# Recognition of an SH2 domain-containing protein by a helical minibinder

The starting design is an 85-residue minibinder that lays its first and fourth helices against an SH2 domain-containing protein from Rhabditida.

Target: MAEKTLIFLSGCVKITLSVLNDEQSPTIHRIVEYSHHLVPDIDKILNSSYYWGVMDRFQAEQLLEGKPEGTFLLRDSAQTEYLFSVSFRRYQRTLHARIEQGNHRFSFDIHDQSVFSAPTITKLIEKYKDPARCLFFEPQLTHPLHRGRVFSLQELCRGVIVSRTTYTGVASLRLPPKLKQYIREYHYTIPVRTVTLSE

Starting design: MDEREERREEFWLLLAALDEMEKRFEKNNNPRAKRFFKKARKIIKNGGDDTEDKLEEVLNNSDDDSEFTRLFRRMFRMFRKWDRQ

Folding the sequences together gives this model.
Amino acid sequence: MAEKTLIFLSGCVKITLSVLNDEQSPTIHRIVEYSHHLVPDIDKILNSSYYWGVMDRFQAEQLLEGKPEGTFLLRDSAQTEYLFSVSFRRYQRTLHARIEQGNHRFSFDIHDQSVFSAPTITKLIEKYKDPARCLFFEPQLTHPLHRGRVFSLQELCRGVIVSRTTYTGVASLRLPPKLKQYIREYHYTIPVRTVTLSE
Amino acid sequence: MDEREERREEFWLLLAALDEMEKRFEKNNNPRAKRFFKKARKIIKNGGDDTEDKLEEVLNNSDDDSEFTRLFRRMFRMFRKWDRQ
């Protein structure tokens, strides 16, 4: 029989329970505590020319086909663990890299301390603009592909709110629950503790 | 383009990067570097489904302090992190 422990900390904690299906072995439970954070520069991202919003990698490939080396765009990630991906031209093909998050920073490889990390998405992208400073297979983000879409007033207002509010502070806003949920879409999680329990 | 052909083109890029790395260390005439590049090249050229696992094994068995191992590890990690979804 599985047991769960619910712990509430600043920044909201979600508990995930995992159970192995062998009744003759001890049941193993893994509890992961998460902190939740809003994207700090979302208003700058929405005002950038290179953020295209919802787009899959195949749409990005069509847009970037034939473009010069270092042409790029920023888009939403198709993977739920990440908010953003870049799509870029390098090696005469279109490549895609996820933006990873951890320890209040963003990087293309957050677990490798030799790889640059930045406190904001826009600062991360700026670091990769110079082709001479990009290592093998790293993103080369030299020439923004300017989006043709104009973001709505509602999308821009969300960006301002997210950039000036904490994740836990959204609950205190005098807004309907549906709008609070909309604001929270620009959040990410950081694992802060993993506890393994034997039963 | 099917997944197998795309995979093979990625290995061609990996070989090209390996050749450029080898040029960087050629002047040093380092026998450890030569053995490393020879083994890595053979694994990539073989191109089986276990290519990435075999490369990771080579990296795990190599001296982490060498400049060529550190550079290849960083490059290979980035290659593996390409978003293919």

Nonpolar side chains from both helices gather around Phe136 and Phe137 in a target loop. Salt bridges flank this patch, and the binder's C-terminal end runs alongside the target strand bearing His96 and Arg98. All structures and binding outcomes here are predictions, with no affinity measurements behind them.

## Glu9Ala, Glu10Lys, Ala17Gly and Asp83Pro

In the starting binder, Glu9 has no steady partner, Glu10 pairs with target Arg93, Ala17 meets both target phenylalanines, and Asp83 bonds to target Gln79, His96 and Arg98. With all four replaced, computed binding goes down sharply, and no reliable pose emerges. Lysine may repel Arg93, while glycine and proline may unsettle the helices.

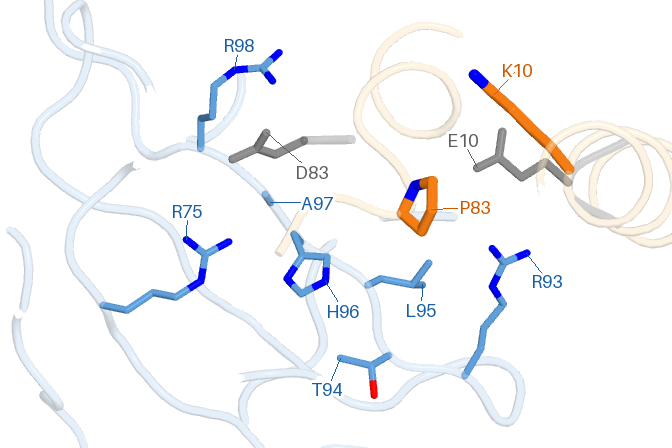
Asp83Pro and Glu10Lys on the earlier pose, with old side chains gray, new ones orange, and target residues, including Arg93, His96 and Arg98, blue. In every panel, a dashed line is a polar contact in that particular model; the text goes by what most predictions agree on, which may be fewer bonds.

## Arg74Gln, Met75Lys, Phe79Leu and Asp83Arg

Besides Asp83, this design replaces Arg74, which pairs with target Glu138, and Met75 and Phe79, which cover target Phe137. Computed binding falls steeply, leaving the placement uncertain. Lysine probably suits the aromatic patch poorly, and Arg83 would face a like charge in target Arg98.

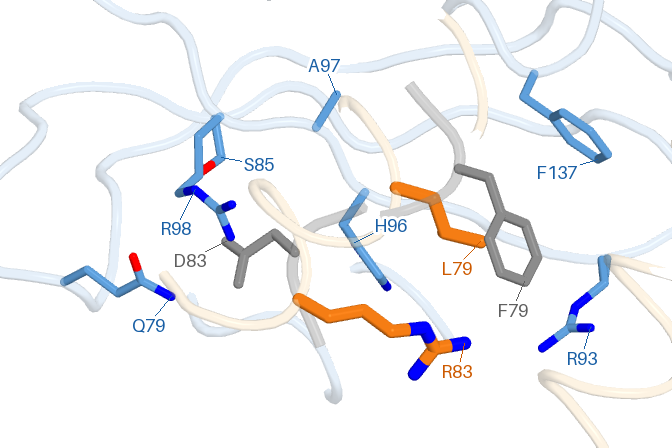
Asp83Arg and Phe79Leu on the earlier pose, with target Arg98 and Phe137.

## Glu20Trp, Trp82Leu, Asp83Trp and Arg84Tyr

Glu20 rests on target Phe136, Trp82 on target Tyr91, Leu95 and Phe137, and Asp83 on the strand, while Arg84's backbone bonds to target Arg57. Computed binding goes down. Leu82 reaches target Phe88, Ala97 and Phe137, and Trp20 adds target Leu135, but Trp83 turns toward target Arg93 and Leu95, and Tyr84 lies free. The lost polar bonds may outweigh the new packing.

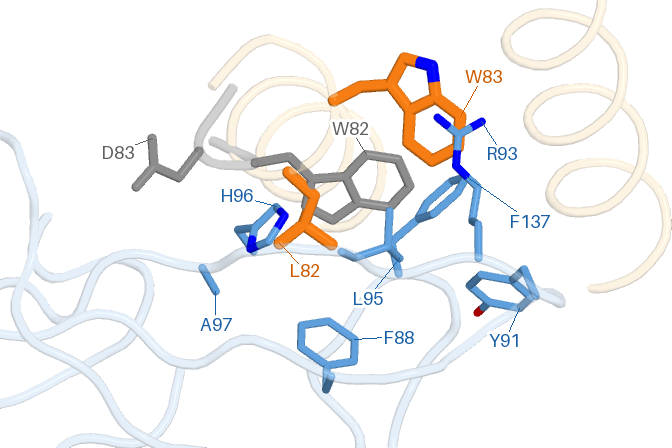
Trp82Leu and Asp83Trp among target Phe88, Arg93, Leu95 and Phe137.

## Glu6Asp, Glu10Ser, Arg74Tyr and Lys81Glu

All four original residues form salt bridges: the glutamates with target Arg93, Arg74 with target Glu138, and Lys81 with target Glu100 and Asp109. The substitutions lower computed binding. The binder adopts a different pose, with Asp6 and Ser10 bonding to target Gln154 and Tyr74 against target Leu156. Poorer charge matching plausibly disfavors the original site.

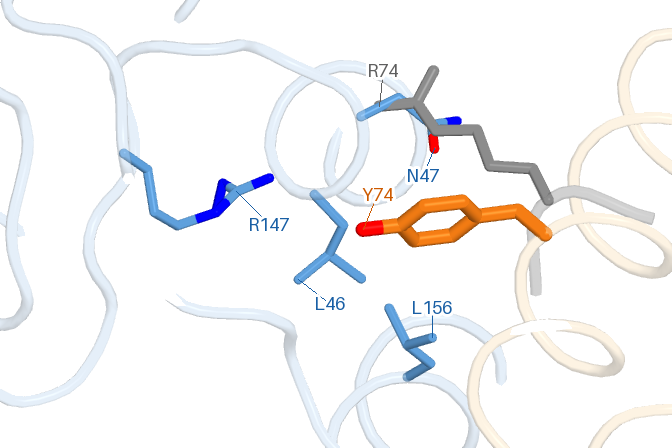
Arg74Tyr near target Leu156, with the old binder laid onto the new pose.

## Glu10Arg, Leu14Phe, Glu20Ala and Arg84Gly

The outgoing residues touch target Arg93, Phe137, Phe136 and Arg57, respectively. A large drop in computed binding follows, without a dependable pose. Repulsion at position 10 or crowding at 14 could contribute.

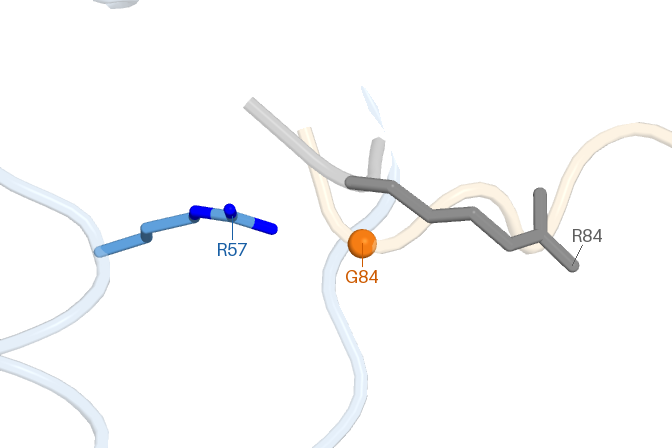
Arg84Gly beside target Arg57.

## Glu6Gln, Glu9Leu, Glu20Gln and Asp83Glu

Glu6 pairs with target Arg93, Glu9 is free, Glu20 meets target Phe136, and Asp83 holds the strand. Computed binding goes far down. No convincing complex forms, perhaps because removing three negative charges weakens attraction to the target's arginines.

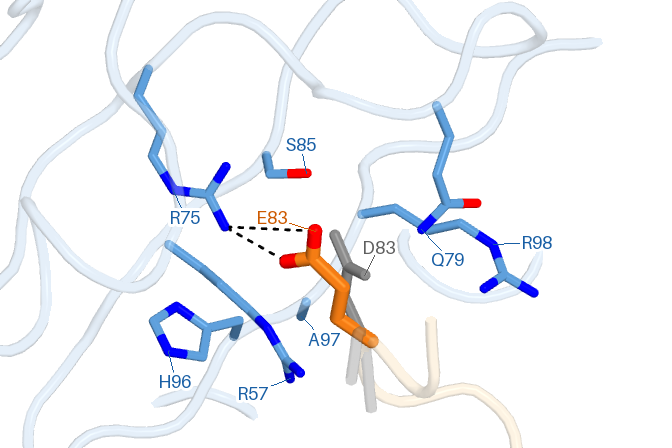
Asp83Glu with target Gln79, His96 and Arg98.

## Glu20Trp, Met78Tyr, Trp82Val and Asp83Tyr

Met78, nestled among target Phe108, Val115, Phe137 and Glu138, changes along with Glu20 and Trp82 at the aromatic patch and Asp83 at the strand. Computed binding drops heavily, and the pose is unresolved. A rigid tyrosine may not fit where flexible methionine does.

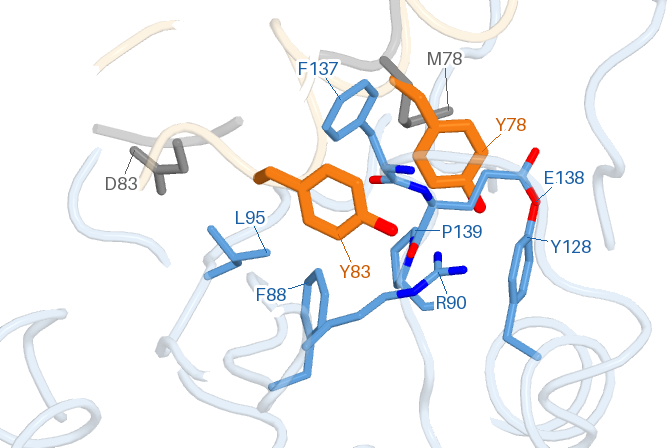
Asp83Tyr and Met78Tyr on the earlier pose, with target Phe88, Leu95 and Phe137.

## Leu13Ile, Met75Arg, Phe79Leu and Lys81His

Leu13, Met75 and Phe79 all touch target Phe137, and Lys81 bridges target Glu100 and Asp109. The result is much lower computed binding and no clear placement. Arginine probably disturbs the nonpolar cluster, and mostly neutral histidine would replace lysine's charge poorly.

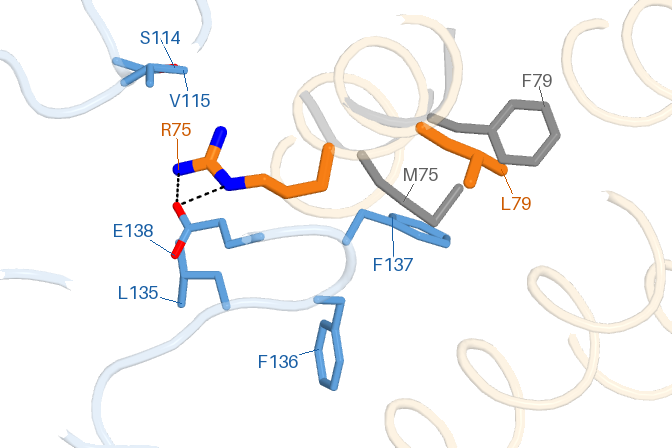
Met75Arg and Phe79Leu near target Phe136 and Phe137.

## Glu9Gln, Arg74Met, Arg77Val and Lys81Glu

Glu9 has no partner, but the three basic residues engage target Glu100, Asp109, Asp112 and Glu138. Computed binding plunges. With no trustworthy pose to inspect, the likeliest cause is the loss of positive charge opposite this acidic surface.

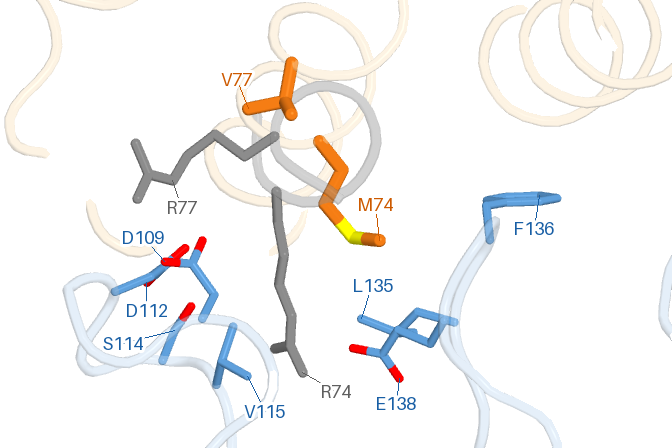
Arg74Met and Arg77Val on the earlier pose, facing target Asp109, Asp112 and Glu138.

## Leu13Lys, Glu20Asp, Met21Glu and Phe79Leu

Leu13 and Phe79 lie against target Phe137, while Glu20 contacts target Phe136 and Met21 grazes it. Here computed binding goes down steeply, and the binder finds no settled position. New charges at 13 and 21 may be costly beside the aromatic rings.

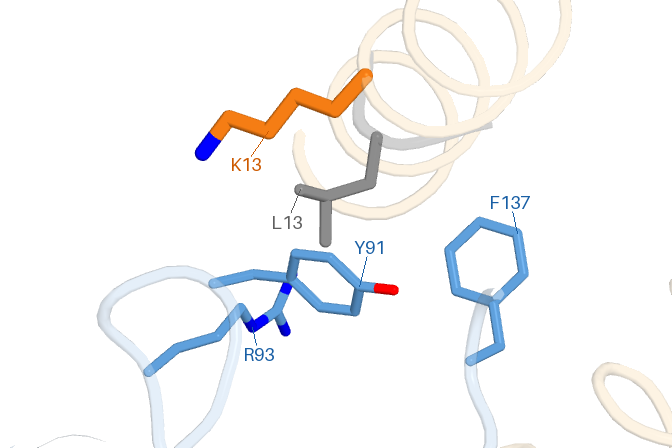
Leu13Lys on the earlier pose, with target Tyr91, Arg93 and Phe137.

## Glu10Gln, Leu13Phe, Arg77Phe and Met78Arg

Glu10 pairs with target Arg93 and Arg77 with target Asp109 and Asp112, while Leu13 and Met78 contact target Phe137. Computed binding falls a long way, with no credible pose. The chemistry appears inverted, placing a ring opposite acids and a charge in a largely nonpolar site.

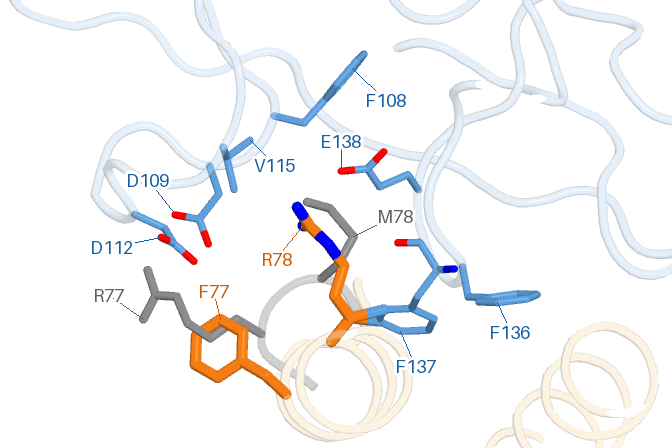
Met78Arg and Arg77Phe with target Phe108, Asp109, Asp112 and Phe137.

## Glu10Arg, Ala16Leu, Asn29Ile and Asp83Gln

Glu10 and Asp83 pair with target Arg93 and Arg98, whereas Ala16 and Asn29 make no lasting contact. Computed binding declines. Arg10 only brushes Arg93, the other new residues stay clear, and binder Lys81 loses its backbone bond to Arg98. A new contact between binder Leu71 and target Leu135 apparently does not compensate.

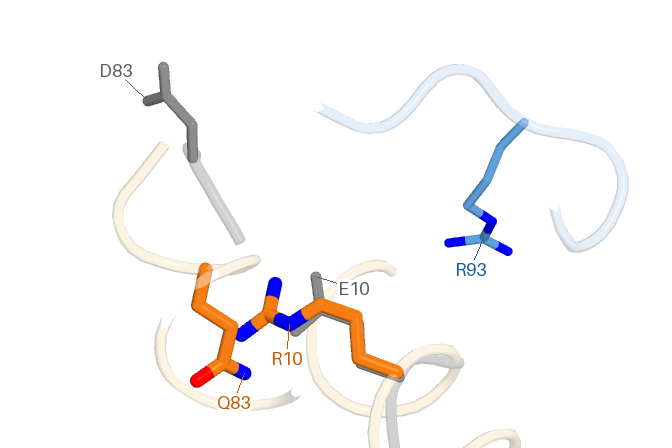
Asp83Gln and Glu10Arg with target Arg93, the old binder laid onto the new pose.

## Leu13Ile, Leu14Ile, Trp82Lys and Asp83Ser

Both leucines and Trp82 surround target Phe137, and Asp83 bonds to the strand. Replacing them sends computed binding far down and leaves the pose in doubt. Lysine may be ill suited to the nonpolar surroundings of position 82.

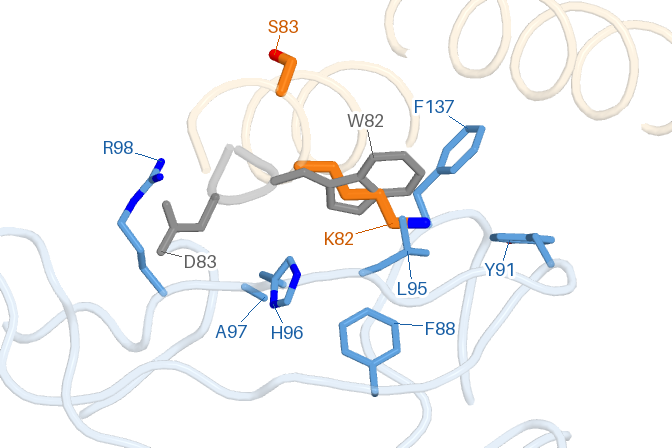
Asp83Ser and Trp82Lys on the earlier pose, with target Leu95, Arg98 and Phe137.

## Glu20Trp, Arg74Tyr, Arg77Asn and Trp82Glu

Glu20 and Trp82 touch the target's aromatic patch, and both arginines pair with its acids. Computed binding goes down greatly, and no firm pose is found. The design probably suffers both from lost salt bridges and from a carboxylate among nonpolar groups.

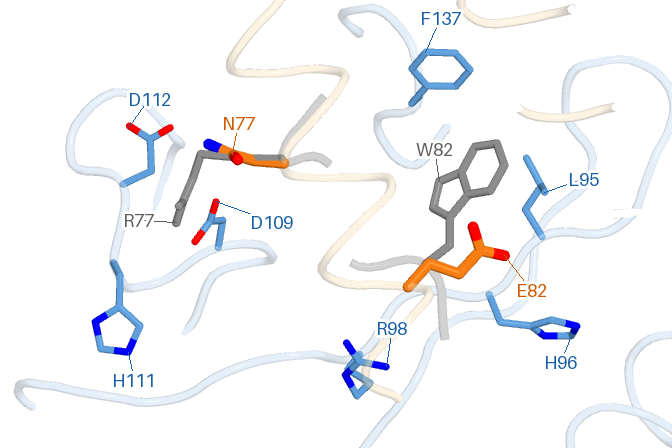
Trp82Glu and Arg77Asn on the earlier pose, with target Leu95, Asp109, Asp112 and Phe137.

## Glu9Gly, Glu20Ala, Arg74Lys and Arg84Phe

Glu9 is free, Glu20 meets target Phe136, Arg74 bonds to target Ser114 and Glu138, and Arg84 to target Arg57. There is a steep fall in computed binding, with no reliable complex to explain it. Lysine may not reproduce arginine's hydrogen bonding, and glycine may loosen the first helix.

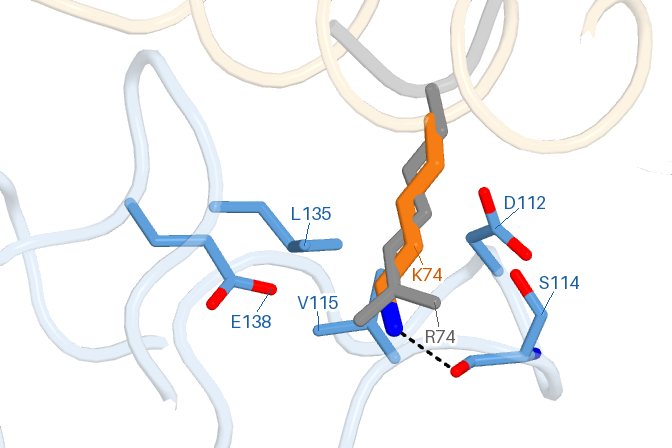
Arg74Lys near target Ser114 and Glu138.

## Trp12Ala, Ala17Met, Asp83Gln and Gln85Ser

In the starting design, still the best design so far, Trp12 has no steady contact, Ala17 meets target Phe136 and Phe137, Asp83 holds the strand, and Gln85 skims target Arg57 and Gln79. Computed binding goes up, and all four substitutions are carried forward.

The pose shifts. Met17 spans target Tyr91 and Phe137, Ala12 grazes target Arg93, and binder Glu6 and Glu10 lose their salt bridges. Gln83 leaves the strand, but Ser85 bonds to the backbone of target His96 and, through its own backbone, to target Arg57. Asp83Gln earlier accompanied a decline, so fuller packing at 17 and a replacement anchor at 85 are plausible contributors, though neither is tested alone.

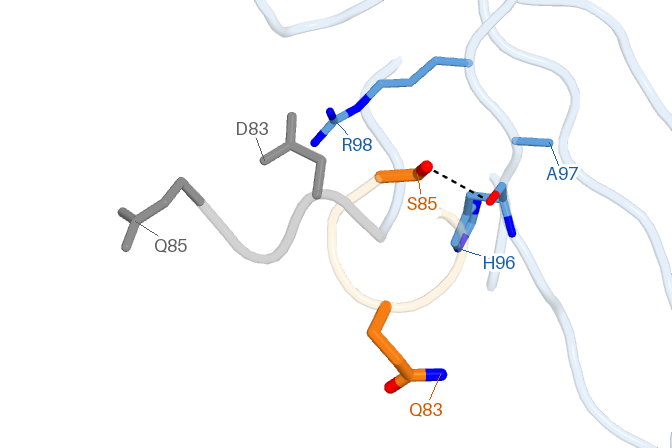
Gln85Ser and Asp83Gln along target His96, Ala97 and Arg98, the old binder laid onto the new pose.

## Ala16Asp, Lys23Arg, Asn30Gly and Trp82Leu

In the shifted pose, Ala16 touches target Tyr91, and Trp82 lies among target Phe88, Leu95, Ala97 and Phe137 through Pro139. Lys23 and Asn30 lack target partners. Computed binding rises, making this the best design so far, with all four substitutions kept.

Asp16 stays against Tyr91 and adds a salt bridge to target Arg93, while binder Glu20 gains bonds to target Arg90 and Tyr91. Leu82 retains only the Phe88 contact. The polar network on the first helix may more than repay the reduced packing.

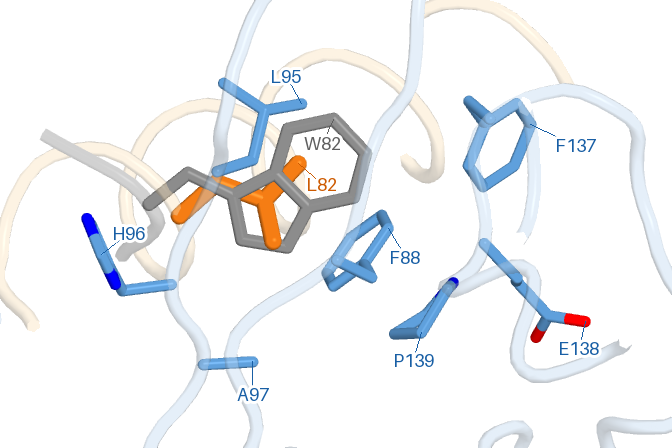
Trp82Leu with target Phe88, Leu95 and Phe137.

## Arg24His, Arg77Lys, Arg84Lys and Ser85Lys

Arg24 rests on target Phe136, Arg77 bridges target Asp109 and Asp112, Arg84 brushes target Gln79 and Arg98, and Ser85 lies on target His96 and Ala97. Computed binding holds about level, and the substitutions are not kept. His24 preserves the Phe136 contact, Lys77 pairs with Asp112 alone, Lys84 leans on Arg98, and Lys85's backbone bonds to target Arg57. Small gains and losses seem to cancel.

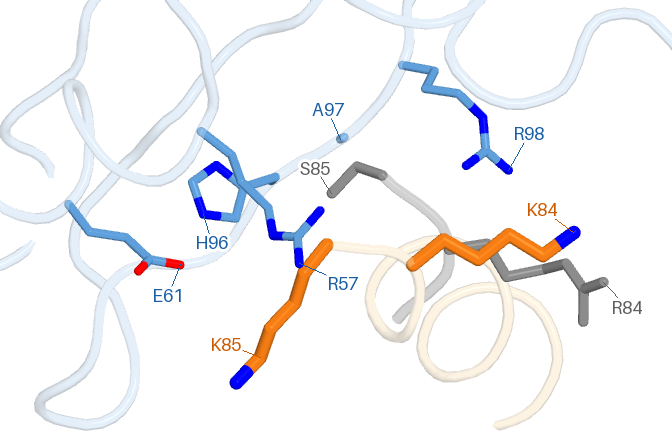
Arg84Lys and Ser85Lys near target Arg57, His96 and Arg98.

## The resulting design and what the target favors

The best design overall carries Trp12Ala, Ala16Asp, Ala17Met, Lys23Arg, Asn30Gly, Trp82Leu, Asp83Gln and Gln85Ser. Its computed binding is far above that of the start.

Final design: MDEREERREEFALLLDMLDEMERRFEKNNGPRAKRFFKKARKIIKNGGDDTEDKLEEVLNNSDDDSEFTRLFRRMFRMFRKLQRS

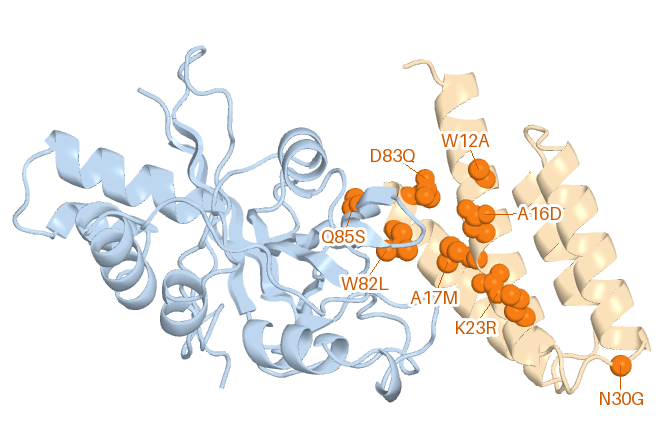
The final complex, with the target pale blue, the binder pale orange and substituted side chains as orange spheres.

Because substitutions come in groups, the preference at any one position is an inference. The predictions favor a nonpolar face around target Tyr91, Phe136 and Phe137, supplied by binder Leu13, Met17, Met21, Leu71, Met75 and Met78, with Leu82 against target Phe88.

Around that face they favor matched charges: acids at binder positions 16 and 20 for target Arg93 and Arg90, and bases at 77 and 81 for target Glu100, Asp109 and Asp112. Binder Arg74 hydrogen-bonds to target Ser114, and serine at 85 fits against the strand, although lysine appears tolerated there. The predictions disfavor putting charges into the nonpolar face, stripping positive charge from the fourth helix, and giving up strand contacts without adequate replacement.